Researcher: The target is a phosphoesterase from Thermotogaceae: MKRFLLISDSHVPVRMASLPDEILNSLKEYDGVIGLGDYVDLDTVILLEKFSKEFYGVHGNMDYPDVKEHLPFSKVLLVEGVTIGMCHGWGAPWDLKDRLLKVFNEKPQVILFGHTHEPEDTVKAGVRFLNPGSLAEGSYAVLELDGGEVRFELKTL
The starting minibinder is: SERALERAKKALEELREIAKEKSPKAYEYYEKNLEYYIRRLEEAKPEELIDIVWEIGQFPGIREDVKEVVRKYLGDI

In silico complex, binder last:
Amino acid sequence: MKRFLLISDSHVPVRMASLPDEILNSLKEYDGVIGLGDYVDLDTVILLEKFSKEFYGVHGNMDYPDVKEHLPFSKVLLVEGVTIGMCHGWGAPWDLKDRLLKVFNEKPQVILFGHTHEPEDTVKAGVRFLNPGSLAEGSYAVLELDGGEVRFELKTL
Amino acid sequence: SERALERAKKALEELREIAKEKSPKAYEYYEKNLEYYIRRLEEAKPEELIDIVWEIGQFPGIREDVKEVVRKYLGDI
Repeated sequence: MKRFLLISDSHVPVRMASLPDEILNSLKEYDGVIGLGDYVDLDTVILLEKFSKEFYGVHGNMDYPDVKEHLPFSKVLLVEGVTIGMCHGWGAPWDLKDRLLKVFNEKPQVILFGHTHEPEDTVKAGVRFLNPGSLAEGSYAVLELDGGEVRFELKTL
Repeated sequence: SERALERAKKALEELREIAKEKSPKAYEYYEKNLEYYIRRLEEAKPEELIDIVWEIGQFPGIREDVKEVVRKYLGDI
């Protein structure tokens, strides 16, 4: 079993001055952290990398240029037999899942995304789409992977 | 283009008016950060304009209004 903290759209320092202590103090409780973009400064990314057991990150559309150089646009993970695509998203909030499906050469079982600031757990075209919402708005999630099973639990600060 | 940029700036202005009426928290944020976001728009590529307008508009309680404003001014970009 693998248990990840799943966060997106913290927008530090523009929308919140720093990552909440509740988040920072909990990082060691997870097997890793999955960051879905719009952090937005490199210092925030470095903190997550330093204090997490493992960090998997993609950049978002509002991230500063140094973050965009540091992290990829998209990423694929294989964890507990589950293929997971990571991509922040971009553009208009409508039809976003259709655009996200085109990001990956092979269709993952799960796509983790952000951008809309709206928590989401839906299925489209056989793919499960998971969005933790915006950390700046007090929303995040825990992702649990166990023997091919995916559990997604929304949390509030 | 200059026309897309002008539309994006009008979108921000309408978001400001919506926030003034419906969301004191969003209005305070817009007033504090408006100059920064206008600068971001002026420096942006045309494909980035939606992202910037979408971002500044994101507040609980007015998100549907924000979607309508984005569609109105930038829906065909």

Modeller: All structures and binding outcomes here are in silico predictions, computed rather than measured.

Researcher: The first trial is F59→S, in a binder loop where the phenylalanine rests against the target's R15. What happens?

Modeller: Predicted binding is about the same, so the starting design remains the current lead. Serine makes no steady contact with the target, which suggests that the ring's contact is dispensable.

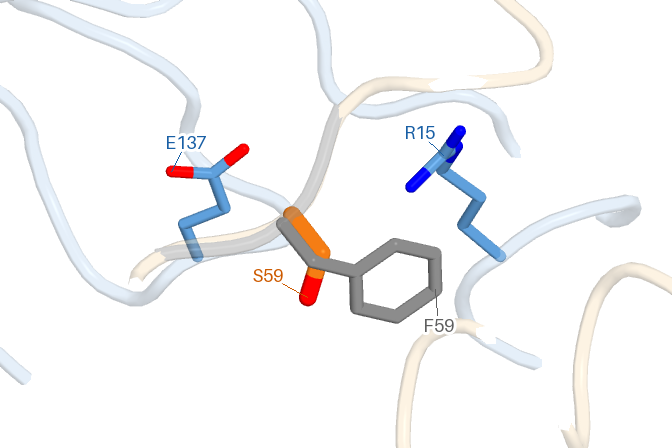
F59→S beside target R15 and E137, with the old side chain gray, the new one orange and target residues blue. In every panel, a dashed line is a polar contact in that particular model; the text goes by what most predictions agree on, which may be fewer bonds.

Researcher: K67, in the binder's fourth helix, touches target P93 and forms a salt bridge with target E118. What about K67→F?

Modeller: It underperforms in silico. The ring lies against target P93 and W94, but that nonpolar contact apparently fails to make up for the lost charge pair.

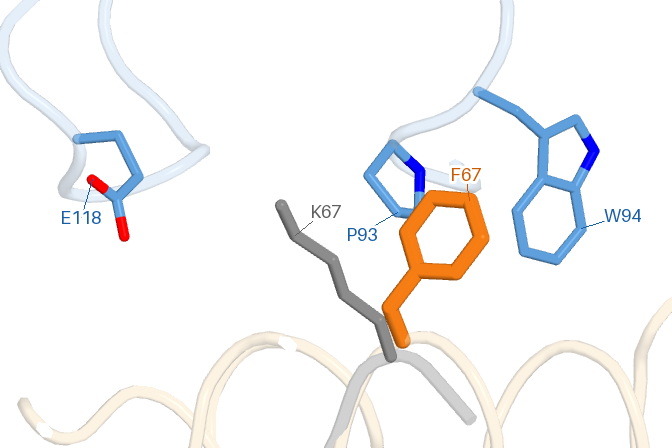
K67→F with target P93, W94 and E118.

Researcher: Y37, in the binder's second helix, only grazes target V14 and M62. How does Y37→W fare?

Modeller: It comes out level with the current lead in silico and is not kept. Tryptophan settles against target M62, with no evident benefit from its larger surface.

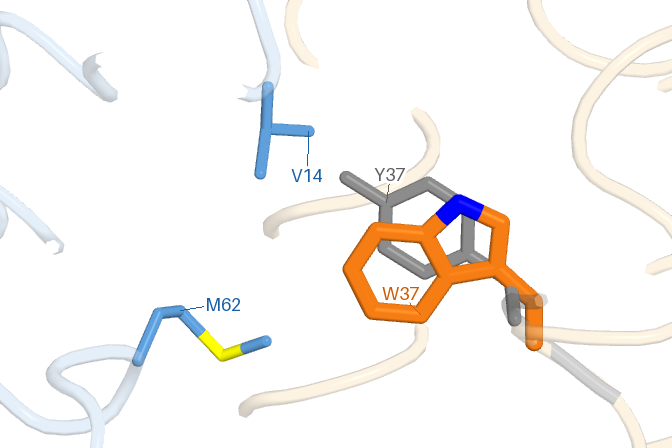
Y37→W near target V14 and M62.

Researcher: And Y37→Q, replacing that same lightly touching tyrosine?

Modeller: This variant is predicted to bind worse. Glutamine has no lasting target contact. Since tyrosine and tryptophan are both tolerated, an aromatic ring probably suits this nonpolar patch better than a flexible amide.

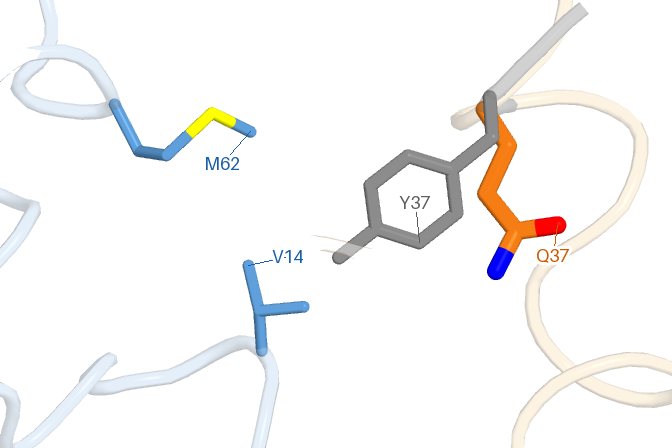
Y37→Q near target V14 and M62.

Researcher: The next change is E55→S, in the binder's third helix. On the target, the glutamate hydrogen-bonds to H11 and H117, touches H11 and M62, and holds R15 through a salt bridge and a backbone hydrogen bond. It also sits near target D9 and D38.

Modeller: The serine variant is expected to be a stronger binder and becomes the current lead. S55 keeps the backbone bond to target R15 and the M62 contact, and hydrogen-bonds to target N61. Binder Q58 gains a bond to the backbone of target H115. Removing a negative charge from beside two aspartates likely outweighs losing the salt bridge and histidine bonds.

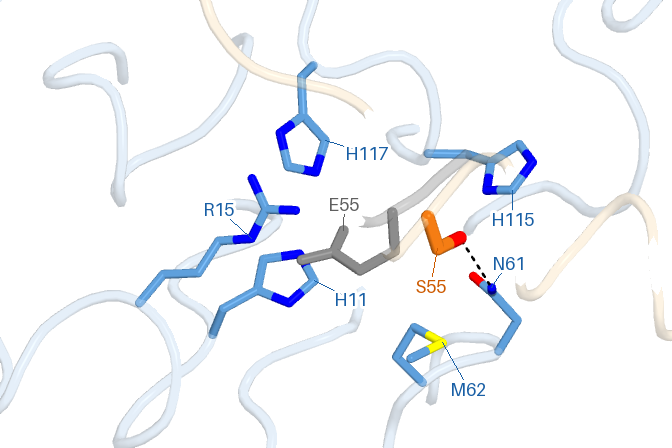
E55→S among target H11, R15, N61, M62, H115 and H117.

Researcher: Binder Y29, in the second helix, lies against target V14 and R15. What does Y29→F do?

Modeller: Predicted binding hardly moves, and tyrosine stays. Phenylalanine keeps both contacts, so the hydroxyl seems unnecessary here. Some contacts elsewhere disappear, including the newly gained hydrogen bonds of binder S55 and Q58, without apparent cost.

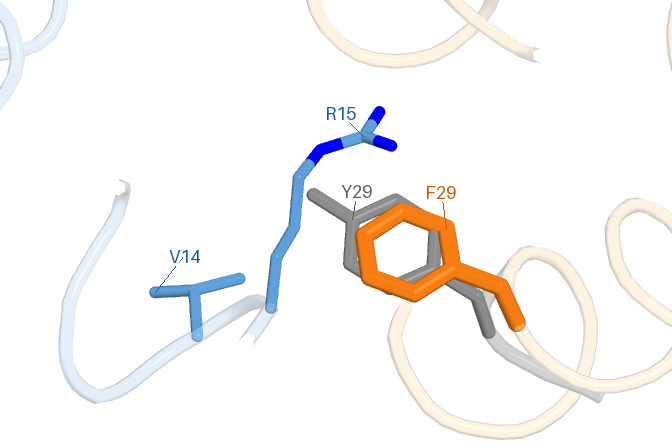
Y29→F against target V14 and R15.

Researcher: In the binder's loop, Q58 touches target H117, bonds to the backbone of target H115, and uses its own backbone to bond to target R15. How about Q58→H?

Modeller: Predicted binding is weaker. Histidine preserves those interactions, but binder W54 loses contact with target T116, while binder Y37 gains contact with target M62. The rigid ring may disturb the neighbouring packing, though the contacts give no clear explanation.

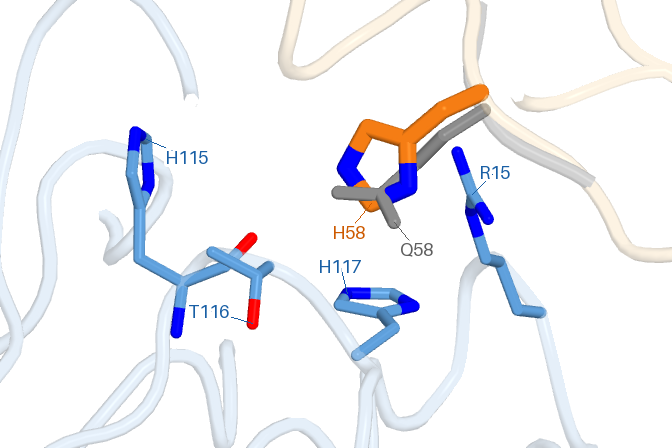
Q58→H with target R15, H115, T116 and H117.

Researcher: I56, in the binder's third helix, bonds to target R15 through its backbone. What follows from I56→D?

Modeller: The design underperforms the current lead in silico. The backbone bond survives, binder I52 gains contact with target M62, and binder D51 loses contact with target W90. Aspartate favors helices less than isoleucine and cannot supply nonpolar packing, so the cost may lie in the binder's own fold.

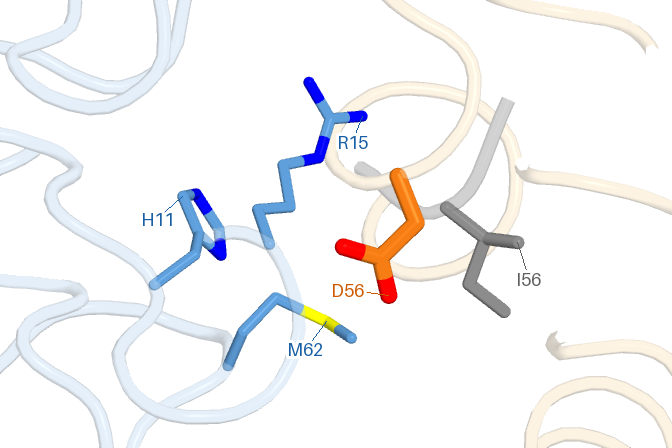
I56→D near target H11, R15 and M62.

Researcher: Back at binder F59, whose ring leans on target R15, what about F59→E?

Modeller: It is expected to be a weaker binder. Glutamate forms a salt bridge with R15, but hydrogen bonds vanish from binder S55, I56 and Q58 to target N61, R15 and H115, respectively. Serine is tolerated here, so the likely trouble is the new charge pulling the loop out of position.

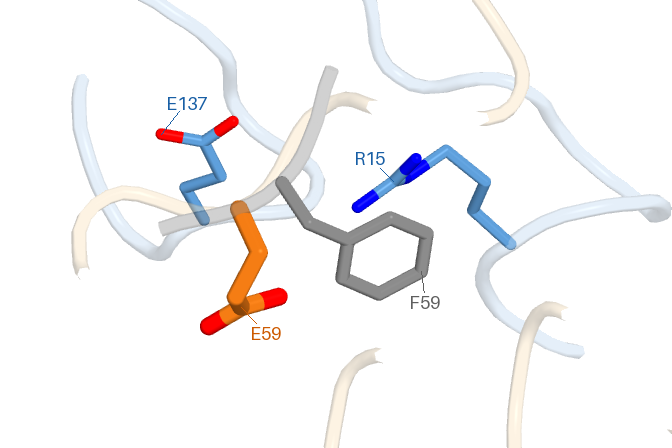
F59→E beside target R15 and E137.

Researcher: R63, in the binder's fourth helix, touches target E118 and forms a salt bridge with target E137. How does R63→Y do?

Modeller: It is predicted to bind far worse. The binder can no longer be placed reliably, so its new contacts are unknown. A positive charge between those two glutamates probably helps anchor it.

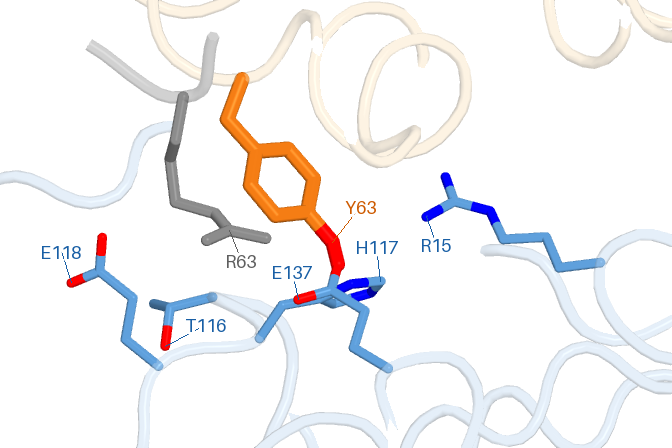
R63→Y with target R15, T116, H117, E118 and E137.

Researcher: The next trial is P60→V, at a binder loop proline that sits against target E137.

Modeller: Predicted binding is much weaker, and the modelled arrangement is too uncertain to read contacts from. Proline restricts the backbone, so it may hold this loop in a shape that fits the target.

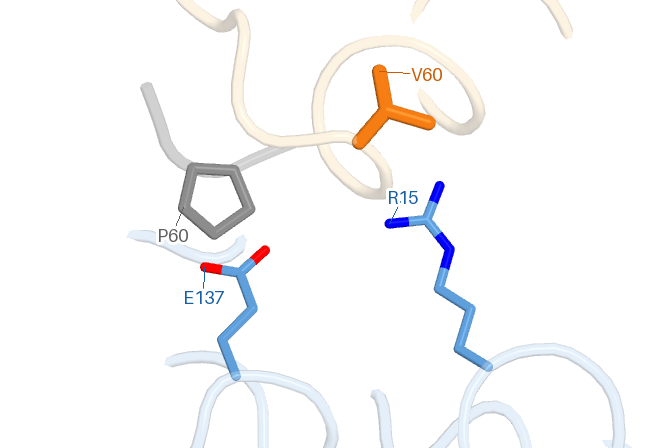
P60→V laid onto the earlier design's pose, beside target R15 and E137.

Researcher: D51, in the binder's third helix, touches target N61 and W90 and hydrogen-bonds to the backbone of target G91. What about D51→S?

Modeller: This one outperforms in silico and becomes the current lead, with S55 retained. Serine keeps the N61 contact and G91 bond. Binder R40 now reaches target M62, although binder Y29 loses target V14 and binder Q58 loses its bond to target H115. A small neutral hydroxyl may satisfy G91 without the cost of partly burying a charge.

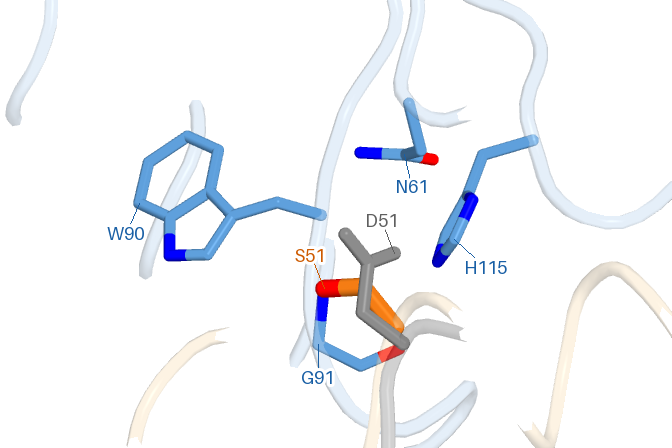
D51→S among target N61, W90, G91 and H115.

Researcher: Binder Q58 now touches target H117 and keeps its backbone bond to target R15. What does Q58→T do?

Modeller: It is predicted to bind far better, and the change joins both serines in the current lead. Threonine has the same partners, so the contacts don't explain the gain. Its short, branched side chain might steady the loop while fitting snugly against H117.

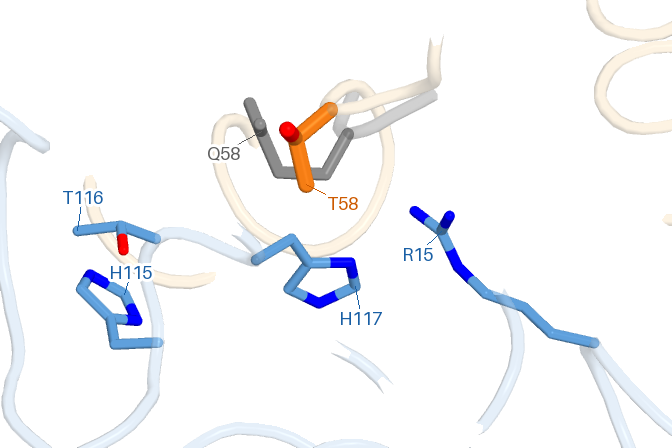
Q58→T with target R15, H115, T116 and H117.

Researcher: Binder S55 touches target M62 and bonds through its backbone to target R15. How does S55→M compare?

Modeller: It underperforms in silico. Methionine keeps those interactions and also reaches target H115 and H117, so more contact need not help. With serine favored over both glutamate and methionine, this polar pocket seems to prefer something small as well as uncharged.

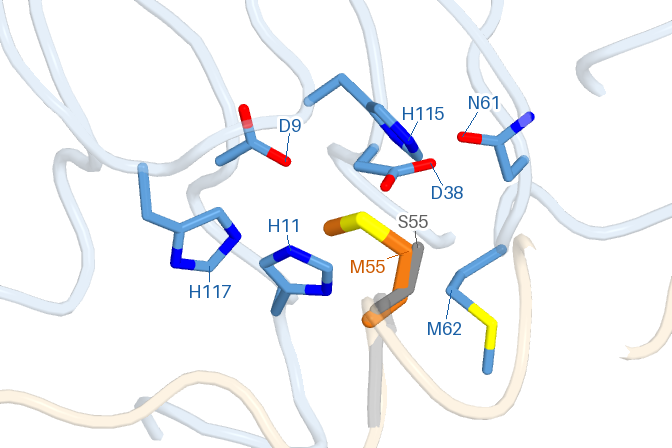
S55→M among target D9, H11, D38, N61, M62, H115 and H117.

Researcher: And S51→M, where the binder's serine touches target N61 and bonds to the backbone of target G91?

Modeller: That variant is expected to be a much weaker binder. Methionine still touches N61 but loses the G91 bond. Contacts shift elsewhere too, with binder Y29 and R40 losing hydrogen bonds to target R15 and M62. A bulky side chain lacking a hydroxyl probably unsettles how the helix sits.

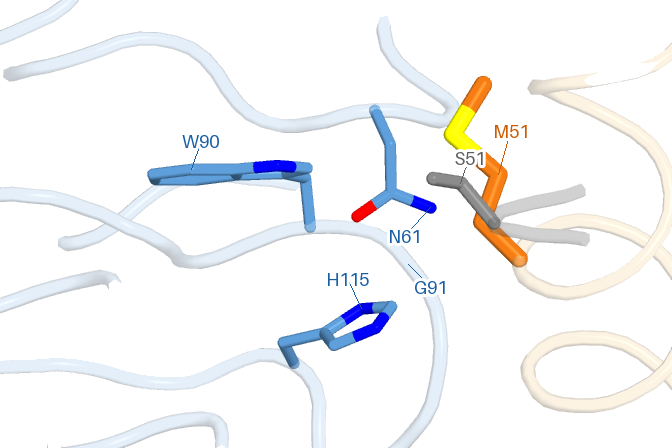
S51→M among target N61, W90, G91 and H115.

Researcher: What if that serine, with its N61 contact and G91 bond, returns to aspartate through S51→D?

Modeller: Predicted binding is weaker, so serine stays. Aspartate keeps the G91 bond and adds contact with target W90 and G91, and both it and binder S55 hydrogen-bond to target N61. As in the earlier comparison, the cost of taking a charge out of water may exceed what the extra contacts return.

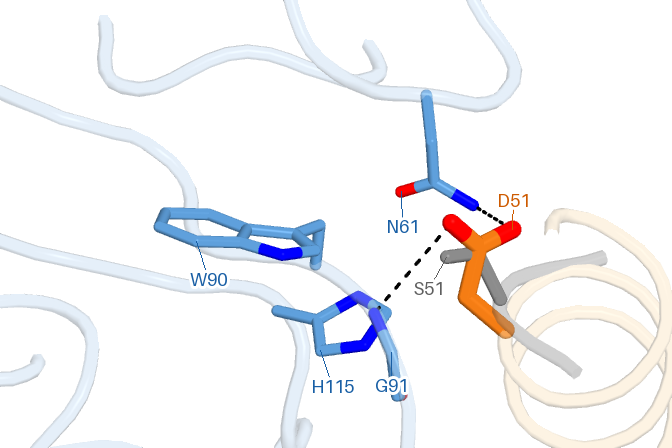
S51→D among target N61, W90, G91 and H115.

Researcher: Binder T58 rests on target H117, with a backbone bond to target R15. What about T58→A?

Modeller: It is predicted to bind worse. Alanine keeps the backbone bond but no longer reaches H117, and among other shifts, binder K67 loses its salt bridge with target E118. Shortness alone seems insufficient: threonine may offer enough bulk to meet H117 without the length of glutamine or histidine.

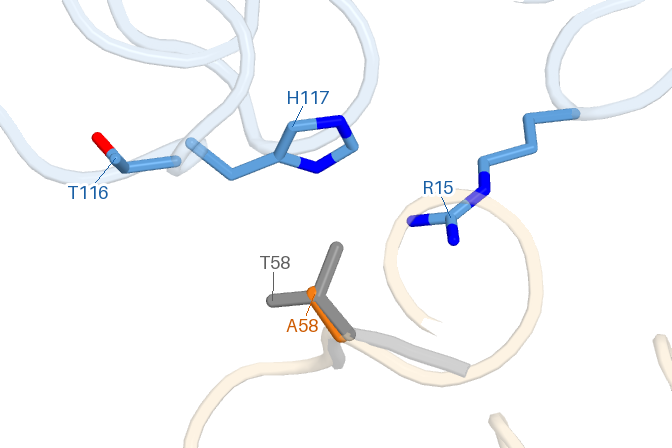
T58→A with target R15, T116 and H117.

Researcher: In the current lead, binder F59 only brushes target R15. How does F59→W fare?

Modeller: Predicted binding is essentially unchanged, and phenylalanine stays. Tryptophan lies more fully against R15, but as with serine, side-chain size appears to matter little here.

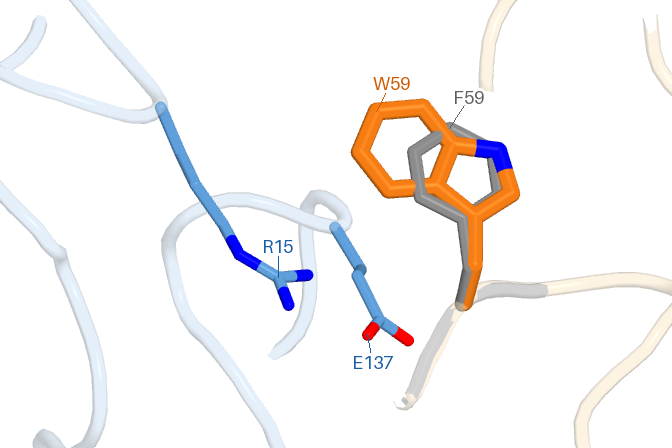
F59→W beside target R15 and E137.

Researcher: Which design is best overall?

Modeller: The one carrying D51→S, E55→S and Q58→T. It is predicted to bind far better than the starting design, and its interface is modelled with confidence. Its sequence is: SERALERAKKALEELREIAKEKSPKAYEYYEKNLEYYIRRLEEAKPEELISIVWSIGTFPGIREDVKEVVRKYLGDI

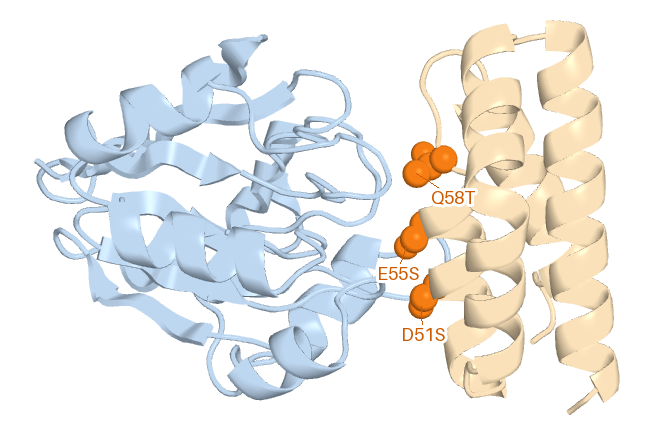
The whole final complex, with the target pale blue, the binder pale orange and the side chains that differ from the start as orange spheres.

Researcher: What does this target want from a binder?

Modeller: The predictions favor small, neutral, polar side chains facing the target's loops: serine at binder position 51 to bond with the backbone of target G91, serine at 55 near the acidic target D9 and D38, and threonine at 58 against target H117. They also favor keeping binder P60 in the loop, an aromatic ring at 37 beside target V14 and M62, and positive R63 and K67 paired with target E137 and E118.

In the modelled complex, the backbones of binder residues 55, 56 and 58 hold target R15. Binder W54 lies across target P93, H115 and T116, binder I50 meets target G91 and A92, and binder V70 and R71 touch target W94, though no trial tests those four side chains. Binder position 29 accepts tyrosine or phenylalanine, and 59 accepts small or large neutral residues.

The predictions disfavor acidic residues at binder positions 51, 55, 56 and 59, methionine at 51 or 55, histidine or alanine at 58, and aromatic rings in place of the positive charges at 63 and 67, even where the replacement adds contacts.